Q: The target is a periplasmic heavy metal sensor from an Acidobacteriota bacterium: MRWHAAALLGFLVFLASGPVDAANQNGQRHGWWLSDEVRAHVELTDDQSARLDRIYKRALPKLRDSMRRLNAEEHTLSQLVADMGVEEIDVTRQVDRVEAVRSELSKTRLLMVFRMYRVLEPDQRDALDQWRNRDSSSQHSDRRRSRQR

The starting design is a 90-residue minibinder: MLTLEELAERMRAIKDKFHEKFDEAADNDDAKDALFDFAEEAADELEDLREEYQELAEEQPDEITPPDRFPINLLFSFIDFIKEFVDVVR

How does it sit on the target?

A: Every binding outcome here is judged from a predicted structure, so poses and outcomes alike are computed rather than measured.

The binder has three helices. On helix 1, F18, H19 and F22 gather around the target's M67, and F22 also reaches target L63 and R64. Helix 3 adds F78 and F81 to this largely hydrophobic patch, while K32 on helix 2 rests against target L60. Salt bridges surround it, joining binder D23, E40 and E84 to target R68, R29 and R109 respectively, and binder K15 to target E74. This design is the baseline until a variant improves on it.

Q: The first trial is K15Y, on the binder's helix 1. What happens?

A: Predicted binding is about the same, so the baseline stays. The lysine's salt bridge to target E74 gives way to a tyrosine that lies against target N71 and hydrogen bonds to it. The binder shifts, and its F18 leaves target M67. The gains and losses appear to cancel.

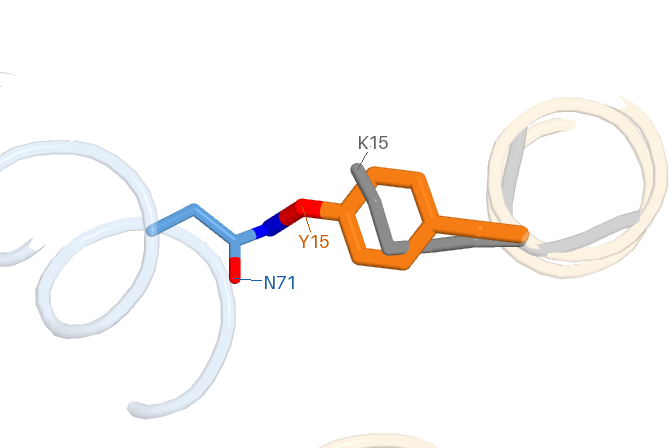
K15Y beside target N71, with the old binder overlaid on the new pose, the old side chain gray, the new one orange and the target blue. These views use one predicted model apiece and draw its polar contacts as dashes; the discussion ignores those that don't recur across predictions.

Q: What about R90G, at the binder's C-terminus?

A: Expected affinity hardly moves, and the edit is dropped. Arginine only grazes target W131, R132 and D135, and glycine only grazes target W32 and R132. The long side chain seems to contribute little here.

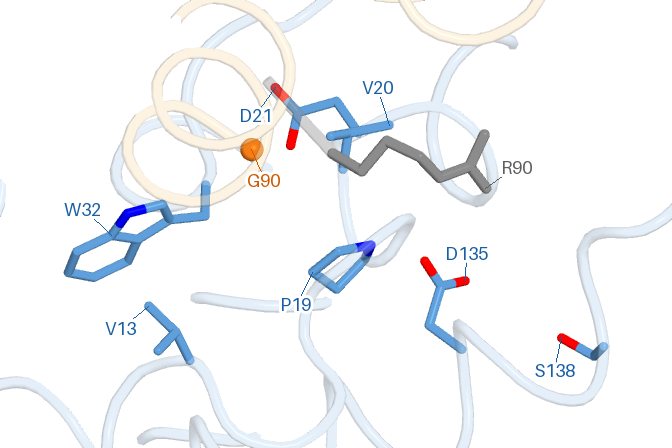
R90G with target residues including W32, D135 and S138.

Q: The next trial pairs F36T on helix 2 with P71D on helix 3. How does it fare?

A: The modelled interaction gets much stronger, and both edits enter the baseline. F36 scarcely reaches target Y56, whereas the smaller threonine settles against target H30. P71 only brushes target L77, whereas aspartate hydrogen bonds to target S78. In the shifted pose, binder D29 also forms a salt bridge with target K57. Each edit replaces a marginal contact with a definite one, but their shares of the gain cannot be separated.

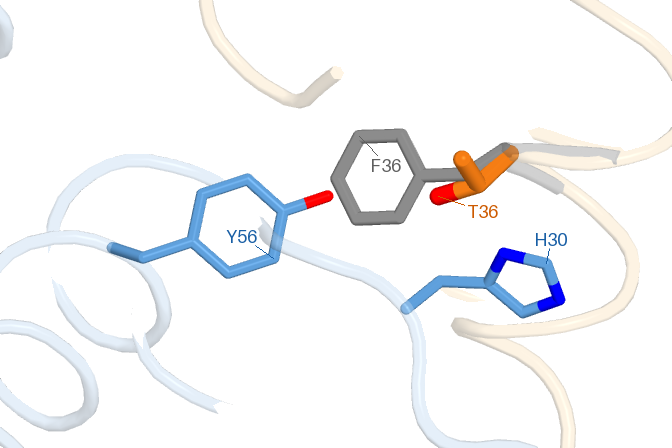
F36T with target H30 and Y56, the old binder overlaid on the new pose.

Q: And D29E, on helix 2?

A: It is a poorer predicted binder, so D29 stays. Either acid lies against target K57 and forms a salt bridge with it, but with glutamate the pose shifts and binder D37 loses a hydrogen bond to target H30. Accommodating the longer side chain may pull the rest of the helix out of place.

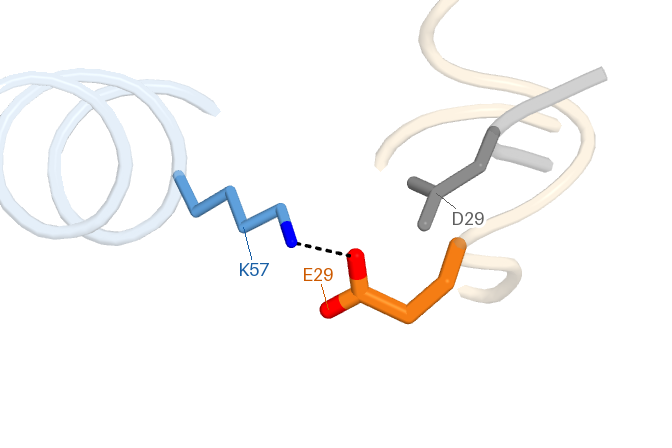
D29E beside target K57.

Q: What does F22M do on helix 1?

A: This edit is expected to enhance affinity, and it is carried forward. Phenylalanine touches target L60, L63, R64 and M67, and methionine keeps all but L63. The benefit therefore seems to lie in fit: a flexible hydrophobic chain may follow this surface more comfortably than a rigid ring.

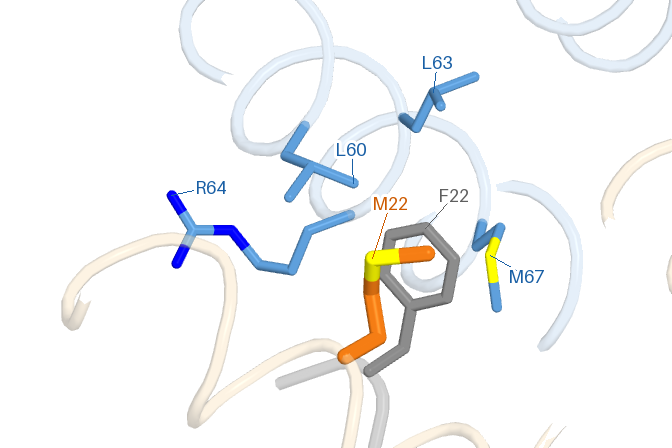
F22M among target L60, L63, R64 and M67.

Q: How about K32E, on helix 2?

A: The variant is predicted to bind more weakly and is set aside. Glutamate lies against target K57 and L60 just as lysine does, but helix 1 suffers: binder F18 and M22 lose target M67, and binder A26 loses target R64. An acid near a target lysine might look attractive, yet no salt bridge forms, and the disturbed central packing probably accounts for the loss.

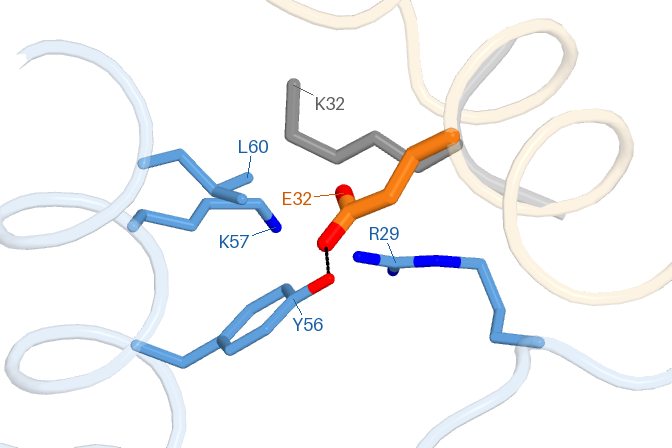
K32E with target R29, Y56, K57 and L60, the old binder overlaid on the new pose.

Q: Further along helix 2, what comes of D48F?

A: Modelled binding stays level, and the baseline keeps D48. Neither side chain holds a lasting contact with the target, so the added ring has nothing to bury itself against. A salt bridge appears between binder K15 and target E74, without evident benefit.

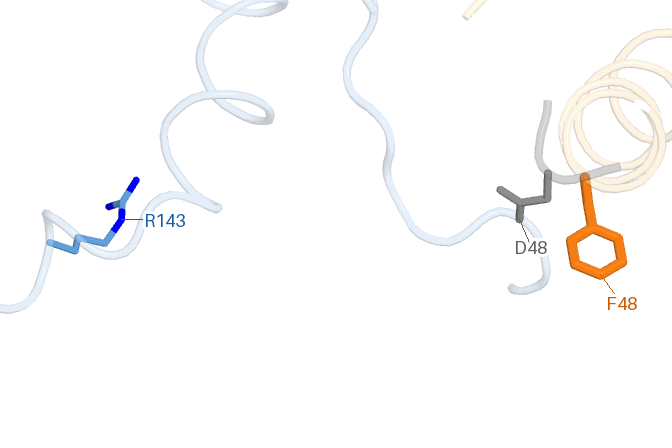
D48F with target R143.

Q: And E51D, on the same helix?

A: It makes no appreciable difference to predicted affinity and is not kept. The edit shortens the side chain while preserving its charge, and neither version steadily engages the target.

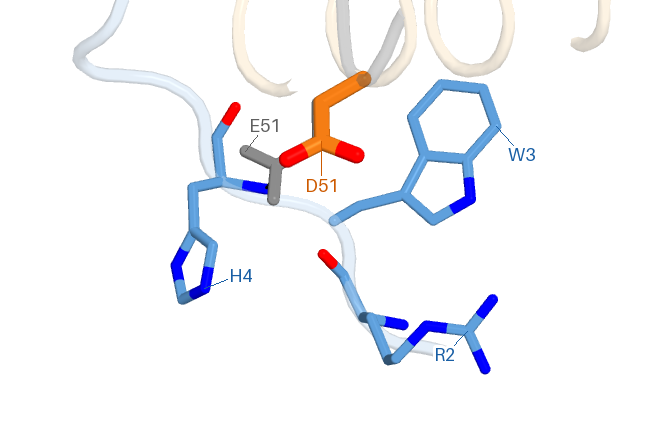
E51D with target R2, W3 and H4, the old binder overlaid on the new pose.

Q: What happens with V89E, at the end of helix 3?

A: The modelled interaction gets far weaker, so valine stays. V89 nestles against target W33 and Y56 while its backbone hydrogen bonds to that of target W32. Glutamate keeps the backbone bond, touches target G31 and even hydrogen bonds to Y56, but loses W33. Binder D27 also loses its salt bridge to target R64, and helix 1 loses some packing. Placing a charge in this aromatic site probably costs more than a hydrogen bond repays.

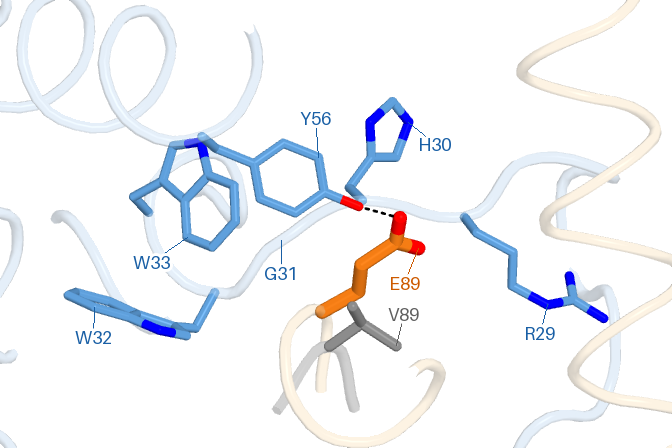
V89E with target residues including G31, W32, W33 and Y56.

Q: Back on helix 1, how does D23Y do?

A: It is expected to reduce affinity, and D23 is retained. Both residues lean on target R64, but only aspartate makes the salt bridge to target R68. Beside these arginines, negative charge seems more useful than aromatic bulk.

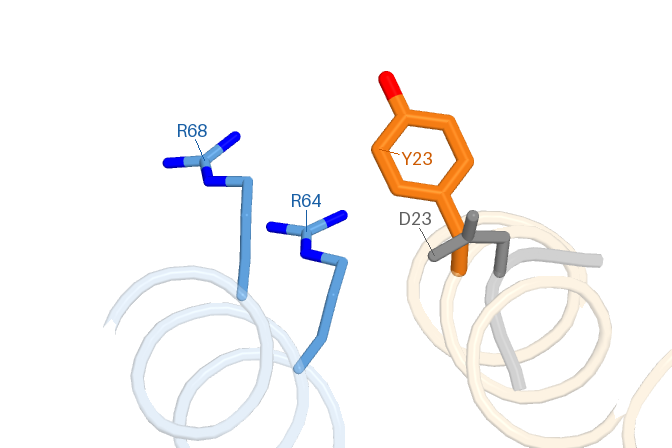
D23Y with target R64 and R68.

Q: What about R90L, at the binder's tail?

A: This variant is predicted to bind more tightly and becomes the baseline. Where arginine merely skims target W32 and R132, leucine rests on target R29, plausibly against the hydrocarbon part of that side chain. Binder T36 now reaches R29 too, and binder K15 pairs with target E74.

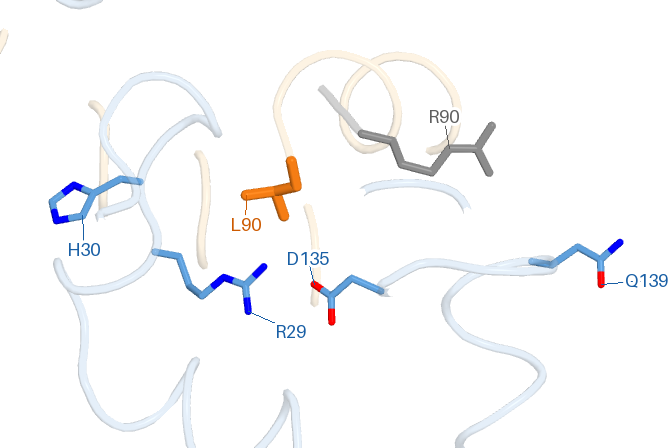
R90L with target R29, H30, D135 and Q139.

Q: D44P puts a proline into helix 2. What is the result?

A: Predicted affinity is essentially unchanged, as is the baseline. Aspartate has only a glancing contact with target R144, and proline with target R143. Binder A26 gains target P61, while binder K15 loses its salt bridge. Proline often distorts helices, but no net penalty shows at this interface.

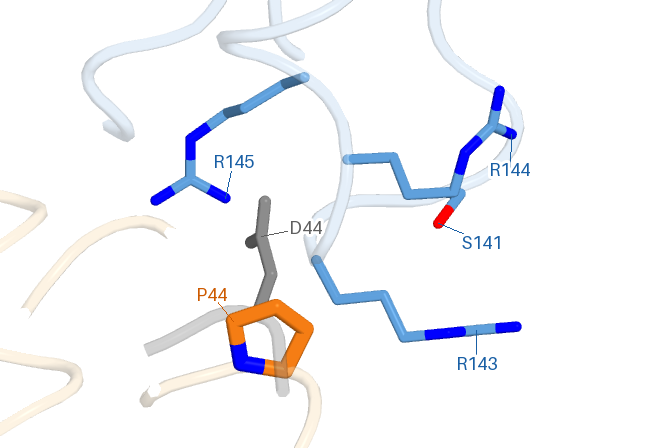
D44P with target S141, R143, R144 and R145.

Q: And D27E, in the loop after helix 1?

A: The modelled interaction is about as strong as before, so D27 remains. Both acids form a salt bridge with target R64. Binder D23 gains one to that arginine as binder K15 loses its own to target E74. The loop may absorb extra length more easily than the helix does at position 29.

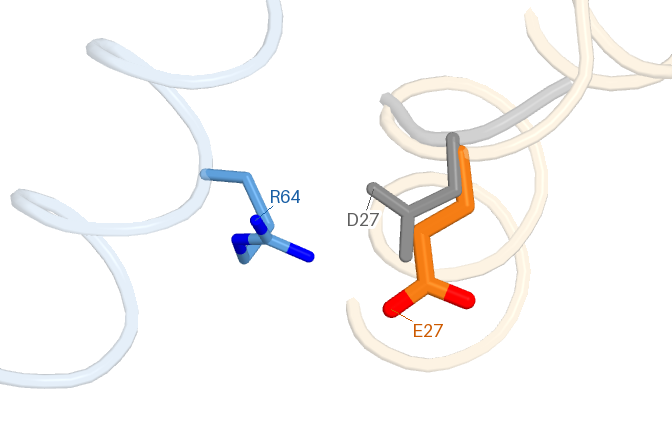
D27E beside target R64.

Q: How does a trial combining K32Y and D33Q on helix 2 turn out?

A: The pair gives a poorer predicted binder, and neither edit is kept. Tyrosine stays against target K57, adds Y56 and hydrogen bonds to target D53, but gives up the lysine's contact with target L60. Glutamine preserves the hydrogen bond to target H30 and adds packing there. Meanwhile, binder L35 and F85 also leave L60, and binder D29 loses its salt bridge to K57. Those losses may outweigh the gains, though neither edit can be blamed alone.

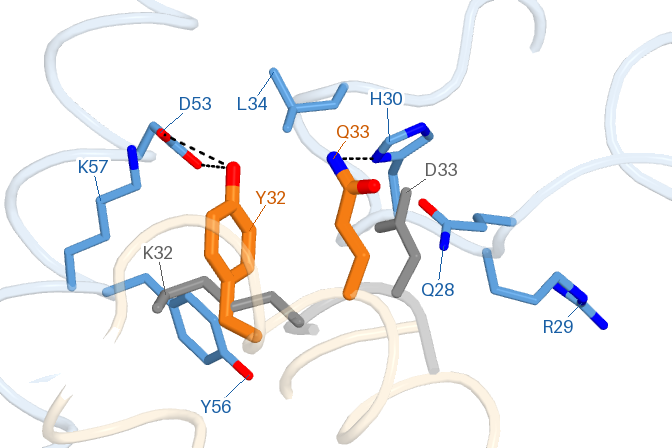
K32Y and D33Q with target residues including H30, D53, Y56 and K57.

Q: What does M22Q do on helix 1?

A: It is expected to reduce affinity sharply, so methionine stays. M22 sits against target L60, R64 and M67, whereas the glutamine variant has no reliable predicted placement from which to read contacts. Glutamine is similar in size but polar, which suggests that this site needs a hydrophobic side chain.

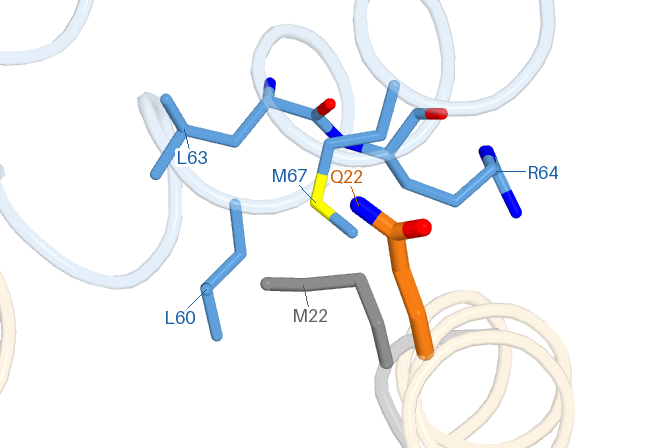
M22Q overlaid on the earlier design's pose, with target L60, L63, R64 and M67.

Q: And V89F, on helix 3?

A: Binding is predicted to weaken, and V89 holds its place. Phenylalanine preserves the backbone bond to target W32 and the packing with W33, but loses Y56. Binder V88 gains target M112 and M116, while binder T36 and E40 let go of target R29, and binder D87 of target R132. The ring is probably too bulky to sit as valine does.

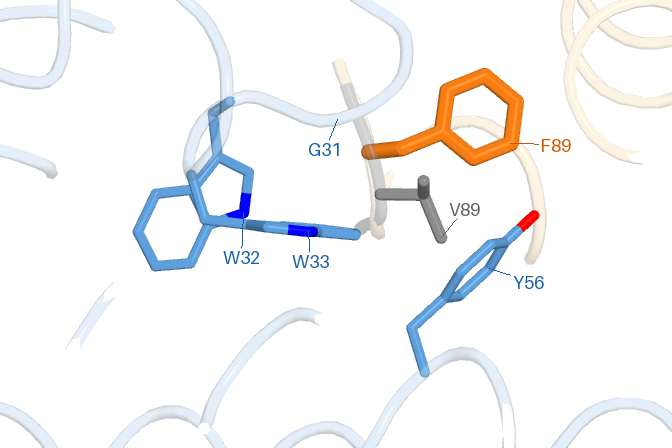
V89F with target G31, W32, W33 and Y56.

Q: Next door, what comes of L90W?

A: The result is a far poorer predicted binder, and leucine is retained. Tryptophan still lies against target R29, although binder T36 loses that contact and binder V88 gains target M112. Crowding around R29 is possible, but these modest contact changes do not explain so large a drop.

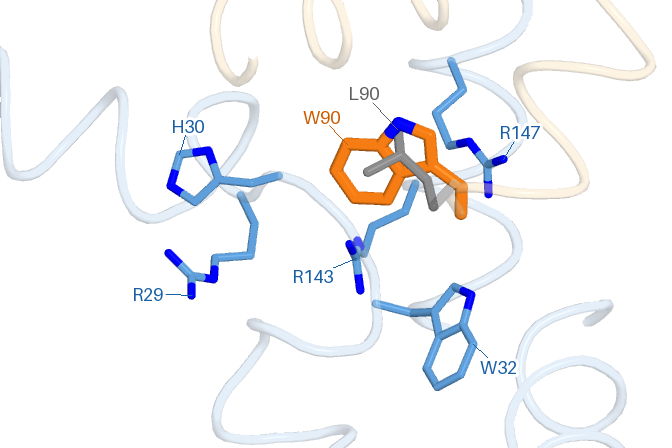
L90W with target R29, H30, W32, R143 and R147.

Q: How does D37A fare on helix 2?

A: The modelled interaction gets stronger, and the edit joins the baseline. Aspartate touches target R29 and hydrogen bonds to its backbone. Alanine gives up that bond but fits against the target loop at G27, Q28 and R29, and binder D33 gains a backbone-to-backbone hydrogen bond with R29. A small side chain apparently lets the loop lie closer.

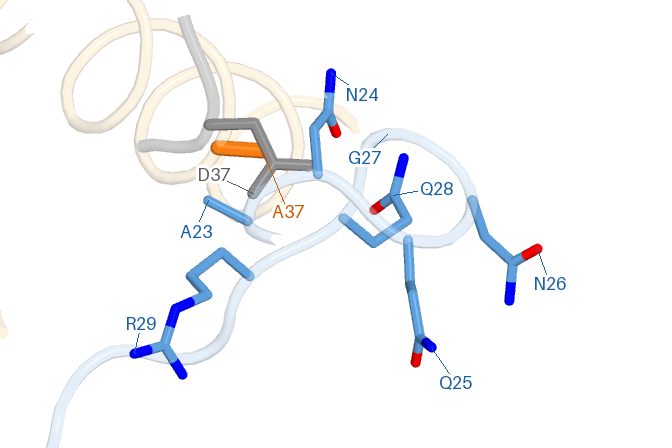
D37A with target residues A23 through R29.

Q: What about M22W, on helix 1?

A: That variant is predicted to bind much more weakly and is discarded. Tryptophan keeps target L60 and R64 but trades M67 for L63. Binder F18 also leaves M67, though binder F78 gains it, and binder A26 and D27 lose their holds on target P61 and R64. The large ring seems to push its neighbours out of position.

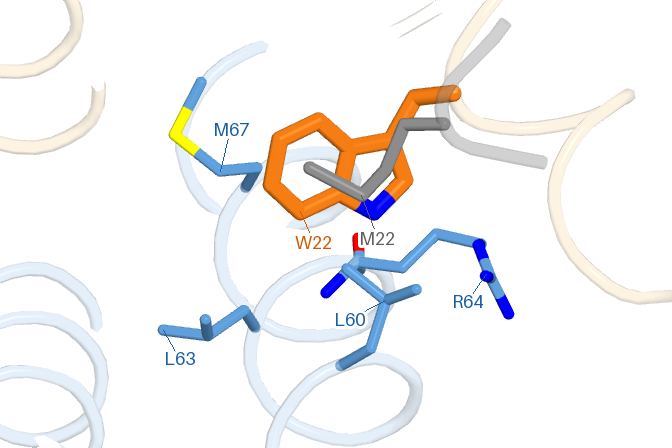
M22W among target L60, L63, R64 and M67.

Q: Which design comes out best overall?

A: The one carrying F22M, F36T, D37A, P71D and R90L, a far better predicted binder than the start, with a confidently modelled interface: MLTLEELAERMRAIKDKFHEKMDEAADNDDAKDALTAFAEEAADELEDLREEYQELAEEQPDEITPPDRFDINLLFSFIDFIKEFVDVVL

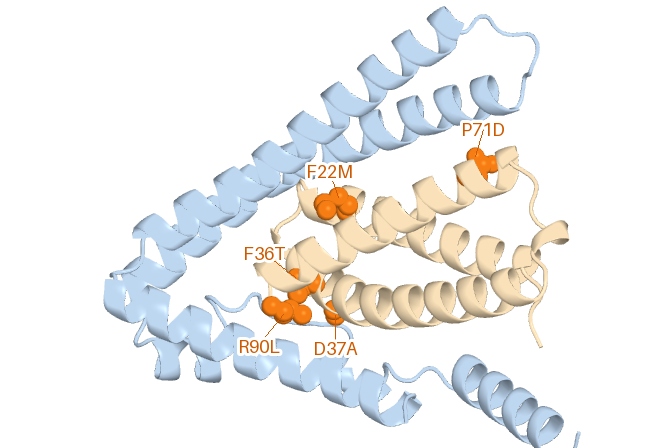
The whole final complex, with the target pale blue, the binder pale orange and the side chains that differ from the start as orange spheres.

Q: So what does this target want from a binder?

A: The predictions favor a closely fitted hydrophobic centre, with binder F18, M22, L35, F81 and F85 covering the target's L60, L63 and M67. At binder position 22, methionine does best, ahead of phenylalanine, while polar glutamine and bulky tryptophan fare far worse.

Along the target loop from G27 to W33, they favor modest side chains on the binder: alanine at 37, valine at 89 and leucine at 90. Binder T36 beside this loop and D71 at target S78 are supported only as a pair.

Around the edge, they favor binder acids facing the target's basic residues: D23 at R68, aspartate rather than glutamate at 29 for K57, and either acid at 27 for R64. Binder E40 and E84 also make salt bridges, though no edit tests them, and K32 is best kept. The edits at 15, 44, 48 and 51 matter little. The main things to avoid are an acid at 89, a polar residue at 22, and oversized rings at 22, 89 or 90.